# A Strand, a Helix and One Tyrosine: Designing a Binder for a Restriction Endonuclease Domain

## The site and the starting binder

The only tyrosine in this binding site sits in a loop, with a helix of the binder resting against it. Around it the target is mostly greasy: leucines, valines and alanines on its helices, and a strand whose backbone is free to pair with a partner. The target is a putative restriction endonuclease from Streptoalloteichus, possibly just one domain of it. The binder is a minibinder of 83 residues.

Target sequence: MAAPADTSFDPLVEFAGMWDTHLAERHLPYEGLGAAKYDCLGGRLILSLYESAANAHAAGKLYKLLDNTAETVGYRAYLTLNLQFSSNRWIQPDVSVLSAPAKGELWVPAAKFVVPVECVSPSSRRRDRIDKPALCASS

Starting binder sequence: MSELLKKLKKYGKKAKPVDVDDDGDMEITIYIFIPKKDKDEKKKKFIEKLLEKLLKKSNPERIPELEENGKVIIVKIRVSFDD

The tyrosine is the target's Tyr75. Binder helix 2 reaches it through Lys42 and Phe46, and Phe46 also packs on the target's Thr69, Ala70, Val73, Val97 and Val114. Binder strand 1 runs beside the target strand that holds Pro116, Glu118 and Val120, pairing with all three through its backbone. At the far end, binder Phe81 covers the target's Ala58, Lys61 and Leu62.

Every pose and every verdict below is a structure prediction model's opinion of the interface, not a laboratory result. Each mutant is built on the best design so far, called the template.

## The charged end of the strand

Note on Lys7Tyr, Lys16Phe and Glu27Val: predicted binding stays about where it was, so the template is kept. Binder positions 7 and 16 have no steady target contact before or after. Glu27, in strand 1, pairs with the target's Val120 through its backbone and forms a salt bridge with Arg125; Val27 does neither. The pose shifts, and binder Thr29 now pairs with Val120 instead of Glu118. Valine has no charge to offer Arg125, but the rearranged strand may make up for that.

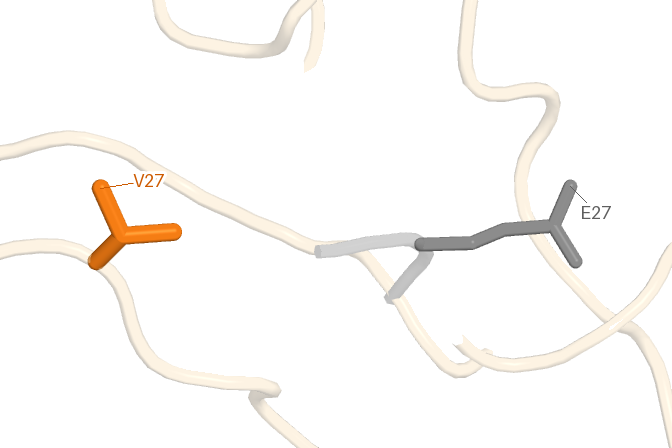
Close-up of Glu27Val, with the old binder laid onto the new pose, the old side chain in gray and the new one in orange; the target's residues would be blue, but none is close enough to be drawn. These views use one predicted model apiece and draw its polar contacts as dashes; the text counts only contacts that most of the models share.

Relative to the template, the mutant with Ile30Pro, Lys43Arg, Lys53Gly and Asp82Glu is predicted to bind less well, and it is set aside. In strand 1, Ile30 packs on the target's Val115 and Val117, while Pro30 touches Leu62 instead. Arg43 keeps the helix contact with Val114. Gly53 loses a hydrogen bond to Thr69, and Glu82 loses one to His57. Two backbone pairings, from binder residues 27 and 29, also vanish. Proline is a poor fit for a paired strand, which may contribute, but four substitutions share the result.

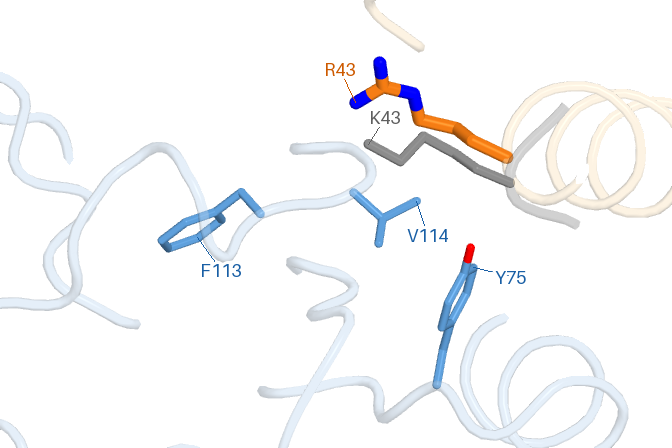
Close-up of Lys43Arg, with the target's Tyr75, Phe113 and Val114.

For the variant carrying Leu8Val, Asp23Gln, Glu27Asp and Leu50Asn, binding to the target probably persists about unchanged, and the template stands. Positions 8 and 23 touch nothing steadily in either version. Asp27 loses both the pairing with Val120 and the salt bridge with Arg125. On helix 2, Leu50 packs on the target's Leu66; Asn50 keeps that contact and adds packing and a hydrogen bond at Thr69. Asparagine's polarity suits threonine, which may offset the loss at 27.

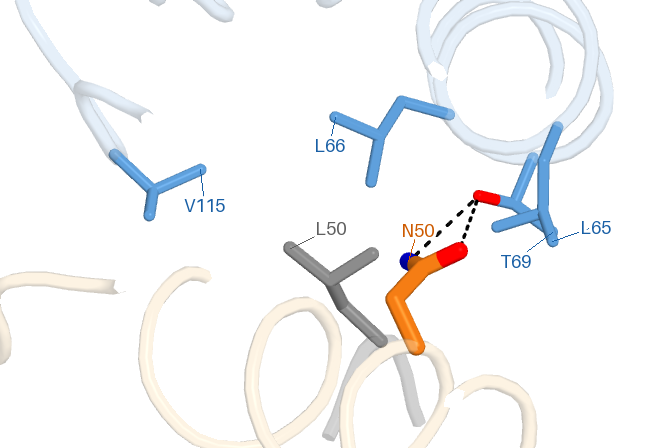
Close-up of Leu50Asn, with the target's Leu65, Leu66, Thr69 and Val115.

A variant with Glu27Asp, Arg78Tyr and Phe81Ile on the binder is predicted to have an affinity about matched to the template's, which remains in place. Asp27 only grazes the target's Val120 and Pro122. Arg78, on strand 3, sits near the target's Arg125, and Tyr78 has no steady contact there. Phe81 packs on Ala58, Lys61 and Leu62, whereas Ile81 reaches only Ala54. Removing one of two neighboring positive charges may compensate for the smaller side chain at 81.

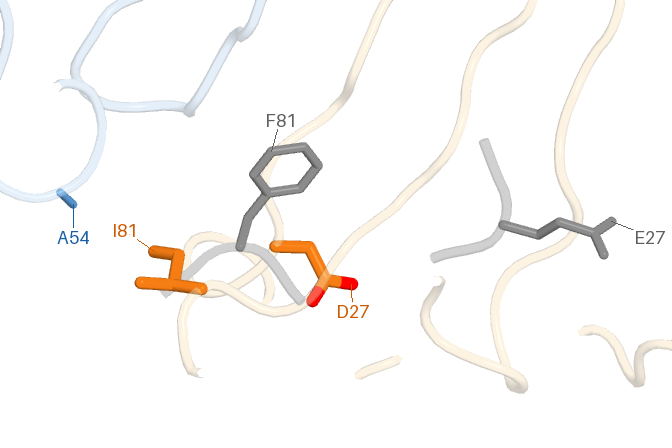
Close-up of Phe81Ile and Glu27Asp, with the old binder laid onto the new pose and the target's Ala54.

## The middle of the strand and the helix beside it

Note on Lys7Pro, Ile30Ala and Leu50Arg: predicted binding goes down, and the template is unchanged. Position 7 is again without target contact. Ala30 makes only passing contact with the target's Leu62, Val117, Glu118 and Cys119, in place of isoleucine's packing on Val115 and Val117. Arg50 gives up Leu66 for packing on Thr69 and a hydrogen bond to Thr72. Alanine is probably too small to fill isoleucine's place, though the whole pose differs here, so the cause can't be pinned to one residue.

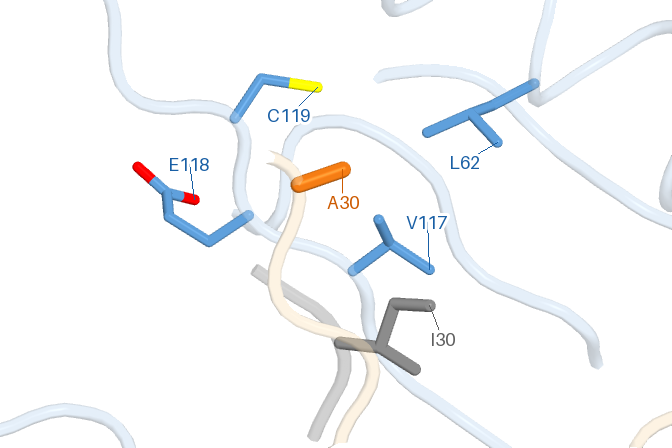
Close-up of Ile30Ala, with the old binder laid onto the new pose and the target's Leu62, Val117, Glu118 and Cys119.

Relative to the template, the mutant with Asp25Met, Lys43Gln and Phe46Leu probably binds about the same, so nothing is carried forward. Asp25 merely brushes the target's Pro122, and Met25 loses even that. Gln43 still packs on Val114 and adds Tyr75. Leu46 keeps phenylalanine's contacts with Thr69, Ala70, Val73 and Tyr75 but lets go of Val97 and Val114. Leucine is smaller yet still hydrophobic, which may be why most of this patch stays covered.

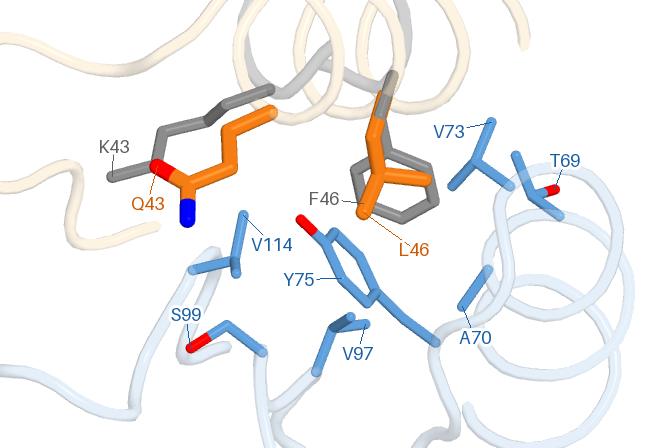
Close-up of Phe46Leu and Lys43Gln, with the target's Thr69, Ala70, Val73, Tyr75, Val97, Ser99 and Val114.

For the variant carrying Leu5Glu, Leu8Ala and Phe33His, binding to the target probably persists with little change, and the template is retained. Helix 1 is a bystander: Glu5 touches nothing, and Ala8 just grazes the target's Leu49. Phe33, in strand 1, packs on the target's Phe85 and Pro116, while His33 has no steady contact. The contacts don't explain why that loss appears to cost so little.

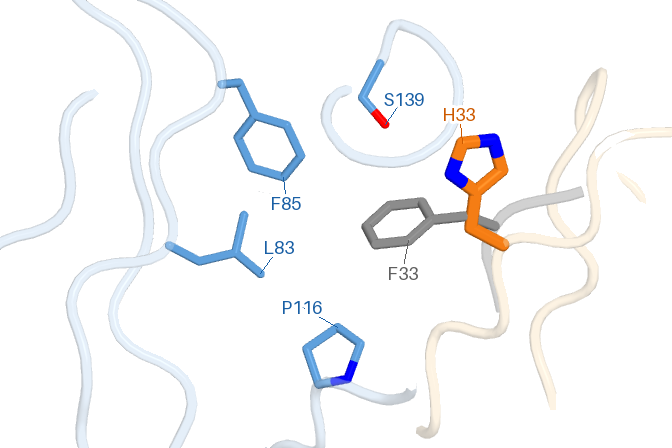
Close-up of Phe33His, with the target's Leu83, Phe85, Pro116 and Ser139.

A variant with Pro17Phe, Met26Phe and Ile30Phe on the binder is predicted to have lower affinity than the template, which stays as it is. Phe17 makes no target contact, as was true of Pro17. Met26 packs on the target's Asn55, Ala58, Cys119, Val120 and Ser121; Phe26 holds none of them. Phe30 swaps Val115 and Val117 for Leu62. The backbone pairings from Thr29 to Glu118 and from Tyr31 to Pro116 are lost too. Two bulky aromatic rings may be too large for this stretch of strand.

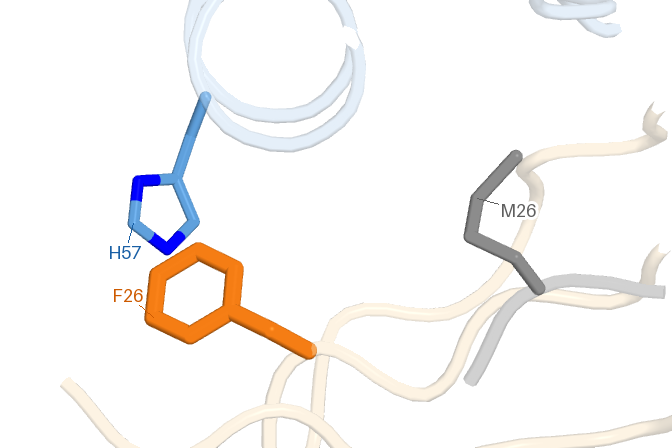
Close-up of Met26Phe, with the old binder laid onto the new pose and the target's His57.

## Where the strand meets the target's helix

Note on Met26Ile, Thr29Ile, Ile74Val and Ser80Asn: predicted binding goes up, and all four substitutions enter the template. Ile26 packs on the target's Ala58, Cys119 and Ser121, a shorter list than methionine's. Ile29 keeps the backbone pairing with Glu118. Positions 74 and 80 have no steady contact before or after. Elsewhere, binder Phe46 gains the target's Val115. These contacts only partly account for the improvement, and the four changes can't be separated.

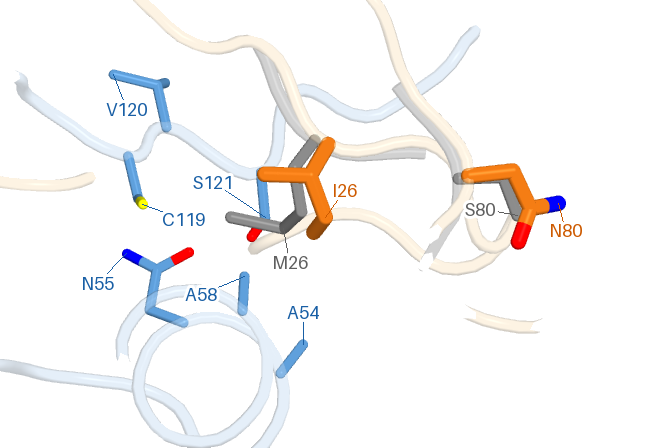
Close-up of Met26Ile and Ser80Asn, with the target's Ala54, Asn55, Ala58, Cys119, Val120 and Ser121.

Relative to this new template, the mutant with Val20His, Asp21Val and Ile26Val probably binds about the same, and its changes are dropped. Position 20 stays clear of the target, and Val21 loses aspartate's light touch on Pro122 and Ser123. Val26 keeps only Ala58. Phe46 loses Val115, and Lys43 loses its backbone hydrogen bond to Tyr75, while binder Phe33 picks up the target's Cys136. Valine is smaller than isoleucine and covers less, but new contacts elsewhere may balance that.

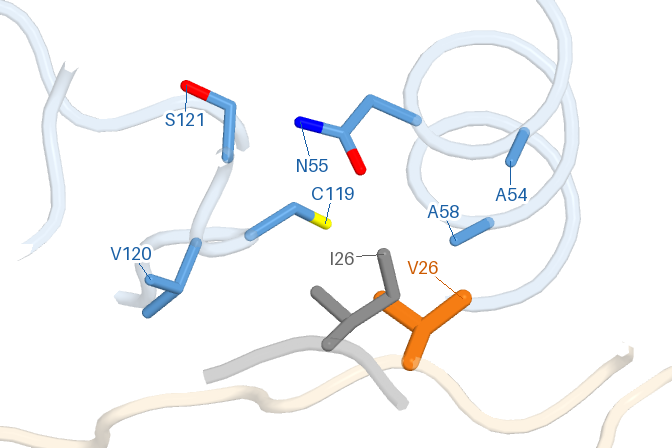
Close-up of Ile26Val, with the target's Ala54, Asn55, Ala58, Cys119, Val120 and Ser121.

## Along the binder's second helix

For the variant carrying Lys43Phe, Ser58Tyr and Val74Ile, binding to the target probably improves, and all three join the template, returning position 74 to its starting isoleucine. Phe43 keeps lysine's two contacts: a backbone hydrogen bond to the target's Tyr75 and packing on Val114. Tyr58, near the helix end, newly packs on Leu65. Ile74 has no steady contact. Binder Phe33 gains packing on Phe113 and a backbone pairing with Val114. The two added aromatic side chains may suit this greasy surface better than lysine and serine did.

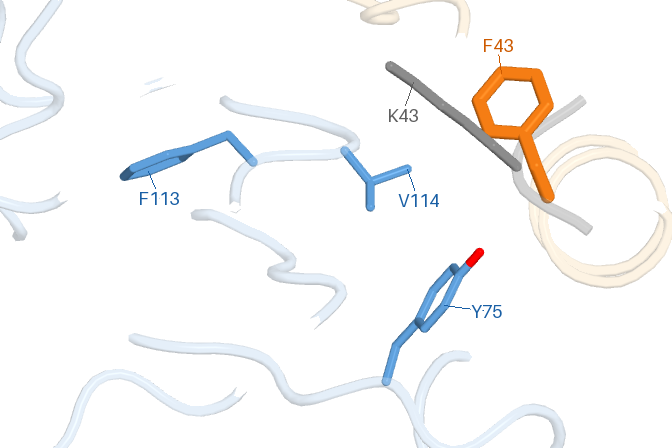
Close-up of Lys43Phe, with the target's Tyr75, Phe113 and Val114.

A variant with Ala15Gly, Lys45Glu and Lys76Arg on the binder is predicted to have an affinity about level with the template's, which is kept. Position 15 touches nothing. Lys45 skims the target's Val73, and Glu45 packs there more steadily. Arg76 makes slight contact with Arg129 and Pro133, while binder Val72 loses Ala137. All these contacts are small, so perhaps little depends on them.

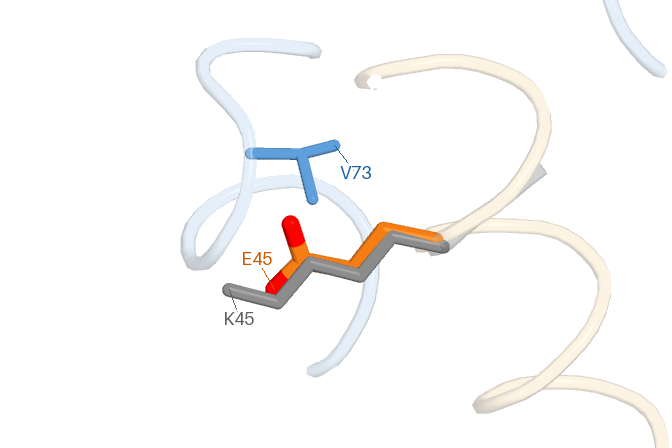
Close-up of Lys45Glu, with the target's Val73.

Note on Ile28Phe, Lys45Phe, Lys53Leu and Lys57Arg: predicted binding stays roughly put, and the template holds. Phe28 keeps the target's Leu62 and adds Ala58 and Cys119. Phe45 packs on Val73. Leu53 loses the hydrogen bond to Thr69, and Arg57 packs on Leu65 but lies close to the target's Lys61, a like charge. Phe46 and Tyr58 each lose a contact as well. The larger ring at 28 may gain about what the helix gives up.

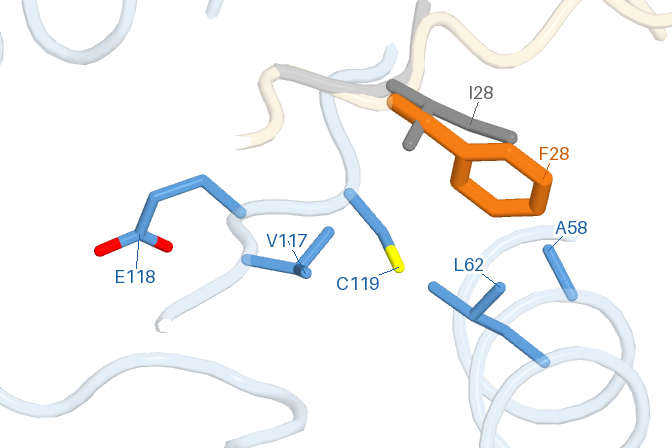
Close-up of Ile28Phe, with the target's Ala58, Leu62, Val117, Glu118 and Cys119.

## The two phenylalanines, 33 and 46

Relative to the template, the mutant with Phe46Gln, Lys53Arg and Phe81Leu is predicted to bind far less well, and it is discarded. Phe46 packs on seven target residues: Thr69, Ala70, Val73, Tyr75, Val97, Val114 and Val115. Gln46 keeps only Thr69. Arg53 loses the hydrogen bond to that same threonine, and Leu81 exchanges Lys61 and Leu62 for His57. Binder Phe33 also loses Leu83 and Phe85. A polar side chain is a poor match for the hydrophobic patch under 46, a likely factor among three changes.

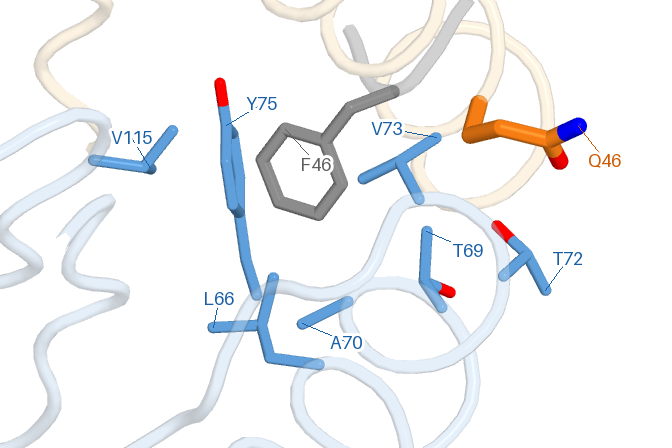
Close-up of Phe46Gln, with the target's Leu66, Thr69, Ala70, Thr72, Val73, Tyr75 and Val115.

For the variant carrying Phe33Glu, Phe46Glu and Lys57Arg, predicted binding to the target deteriorates sharply, and the template remains. Phe33 packs on the target's Leu83, Phe85, Phe113, Val114 and Pro116 and pairs with Val114 through its backbone; Glu33 only grazes Phe113. Glu46 keeps Thr69 alone. Arg57 loses lysine's faint touch on Leu65. New contacts at Tyr75, from binder Asp40 and Phe43, don't rescue the prediction. Placing negative charge against hydrophobic surface is the probable problem, though the two glutamates can't be told apart.

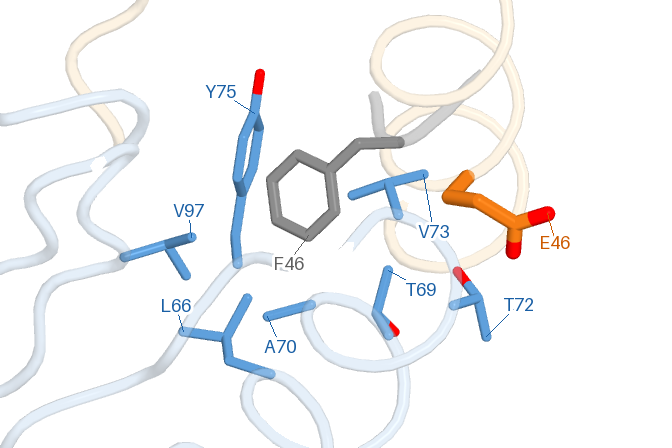
Close-up of Phe46Glu, with the target's Leu66, Thr69, Ala70, Thr72, Val73, Tyr75 and Val97.

## The rim around the core

A variant with Glu61Lys, Arg62Lys and Asn69Lys on the binder is predicted to have higher affinity than the template, and all three substitutions are carried forward. Positions 61 and 62 lie in a loop with no steady target contact before or after. On strand 2, Asn69 touches nothing, while Lys69 packs on the target's Ala137. Nearby, binder Val72 gains Cys136. Two small contacts are a thin explanation for the gain, and the contacts offer no better one.

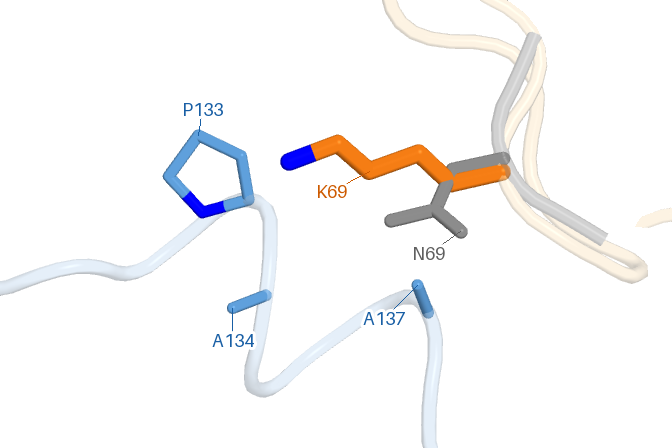
Close-up of Asn69Lys, with the target's Pro133, Ala134 and Ala137.

Note on Val20Asp, Lys45Glu and Ile63Gly: predicted binding stays about level, so the template is not replaced. Positions 20 and 63 are free of the target in both versions. At 45, lysine and glutamate alike pack on the target's Val73. Since the charge reverses and the contact survives, the sign of the charge probably matters little here.

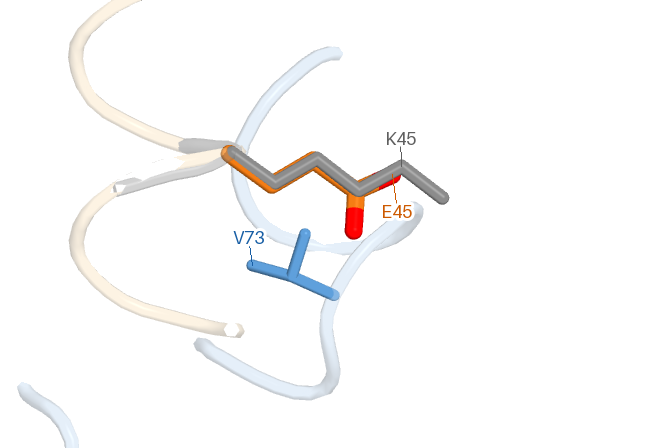
Close-up of Lys45Glu, with the target's Val73.

Relative to the template, the mutant with Phe43Ser, Leu50Tyr, Lys53Leu and Lys69Tyr is expected to bind far less well, and none of it is kept. Ser43 still hydrogen-bonds to the target's Tyr75 but loses Val114. Tyr50 keeps Leu66 and adds Leu65, Leu53 packs on Leu65 just as lysine did, and Tyr69 trades Ala137 for Pro133 and Ala134. The pose shifts, and binder Ile26 loses Ala58, Cys119 and Val120. Serine is small and polar, a weak substitute for phenylalanine against a valine, but the four changes can't be untangled.

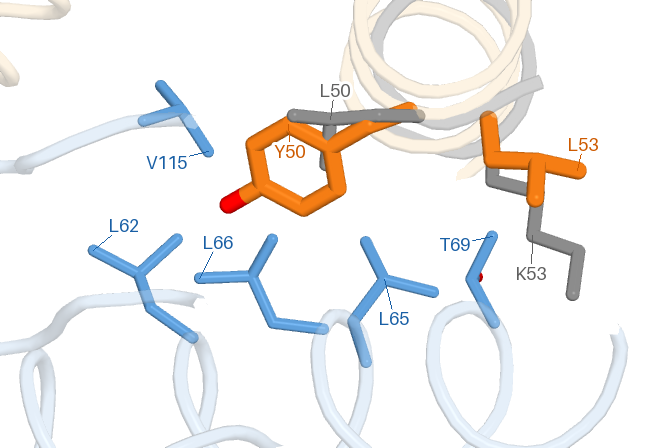
Close-up of Leu50Tyr and Lys53Leu, with the target's Leu62, Leu65, Leu66, Thr69 and Val115.

## The best design

The best design overall is the template that took in Glu61Lys, Arg62Lys and Asn69Lys. It also carries Met26Ile, Thr29Ile, Ser80Asn, Lys43Phe and Ser58Tyr. It is predicted to bind far better than the starting binder, with a confidently modelled interface.

Best binder sequence: MSELLKKLKKYGKKAKPVDVDDDGDIEIIIYIFIPKKDKDEKFKKFIEKLLEKLLKKYNPKKIPELEEKGKVIIVKIRVNFDD

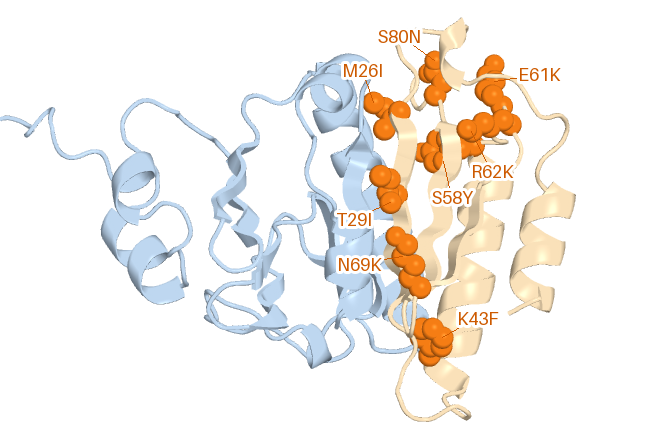
The whole final complex, with the target in pale blue, the binder in pale orange and the side chains that differ from the start as orange spheres.

## What this target wants from a binder

The predictions favor a greasy center framed by a paired strand. Binder position 46 carries the broadest contact and needs a large hydrophobic side chain. Phenylalanine serves best, leucine seems tolerable, and glutamine and glutamate both appear in mutants that fall far behind. Position 33 also favors phenylalanine in the final design. Histidine was tolerated in the starting binder, so the case there is mainly against negative charge, and it rests on a mutant that changed 46 too.

Along the strand, position 30 favors isoleucine: proline, alanine and phenylalanine all came with weaker predictions, each time in company. Position 26 favors a mid-sized aliphatic side chain, with isoleucine or valine more promising than phenylalanine. Isoleucine at 29 goes with a gain and keeps the backbone pairing. Position 27 is forgiving, since valine and aspartate both leave the prediction about level despite losing the salt bridge to the target's Arg125.

On the helix, position 43 favors phenylalanine beside the target's Tyr75 and Val114, and serine looks risky. Position 45 accepts lysine, glutamate or phenylalanine against Val73. At the rim, lysine at 69 came with an improvement, though other positions changed with it.

What to avoid, then, is polar or charged side chains facing the hydrophobic patch, and proline or oversized rings in the middle of the pairing strand. Substitutions far from the target mostly passed without visible effect, but they were never tried alone, so the predictions say little about them.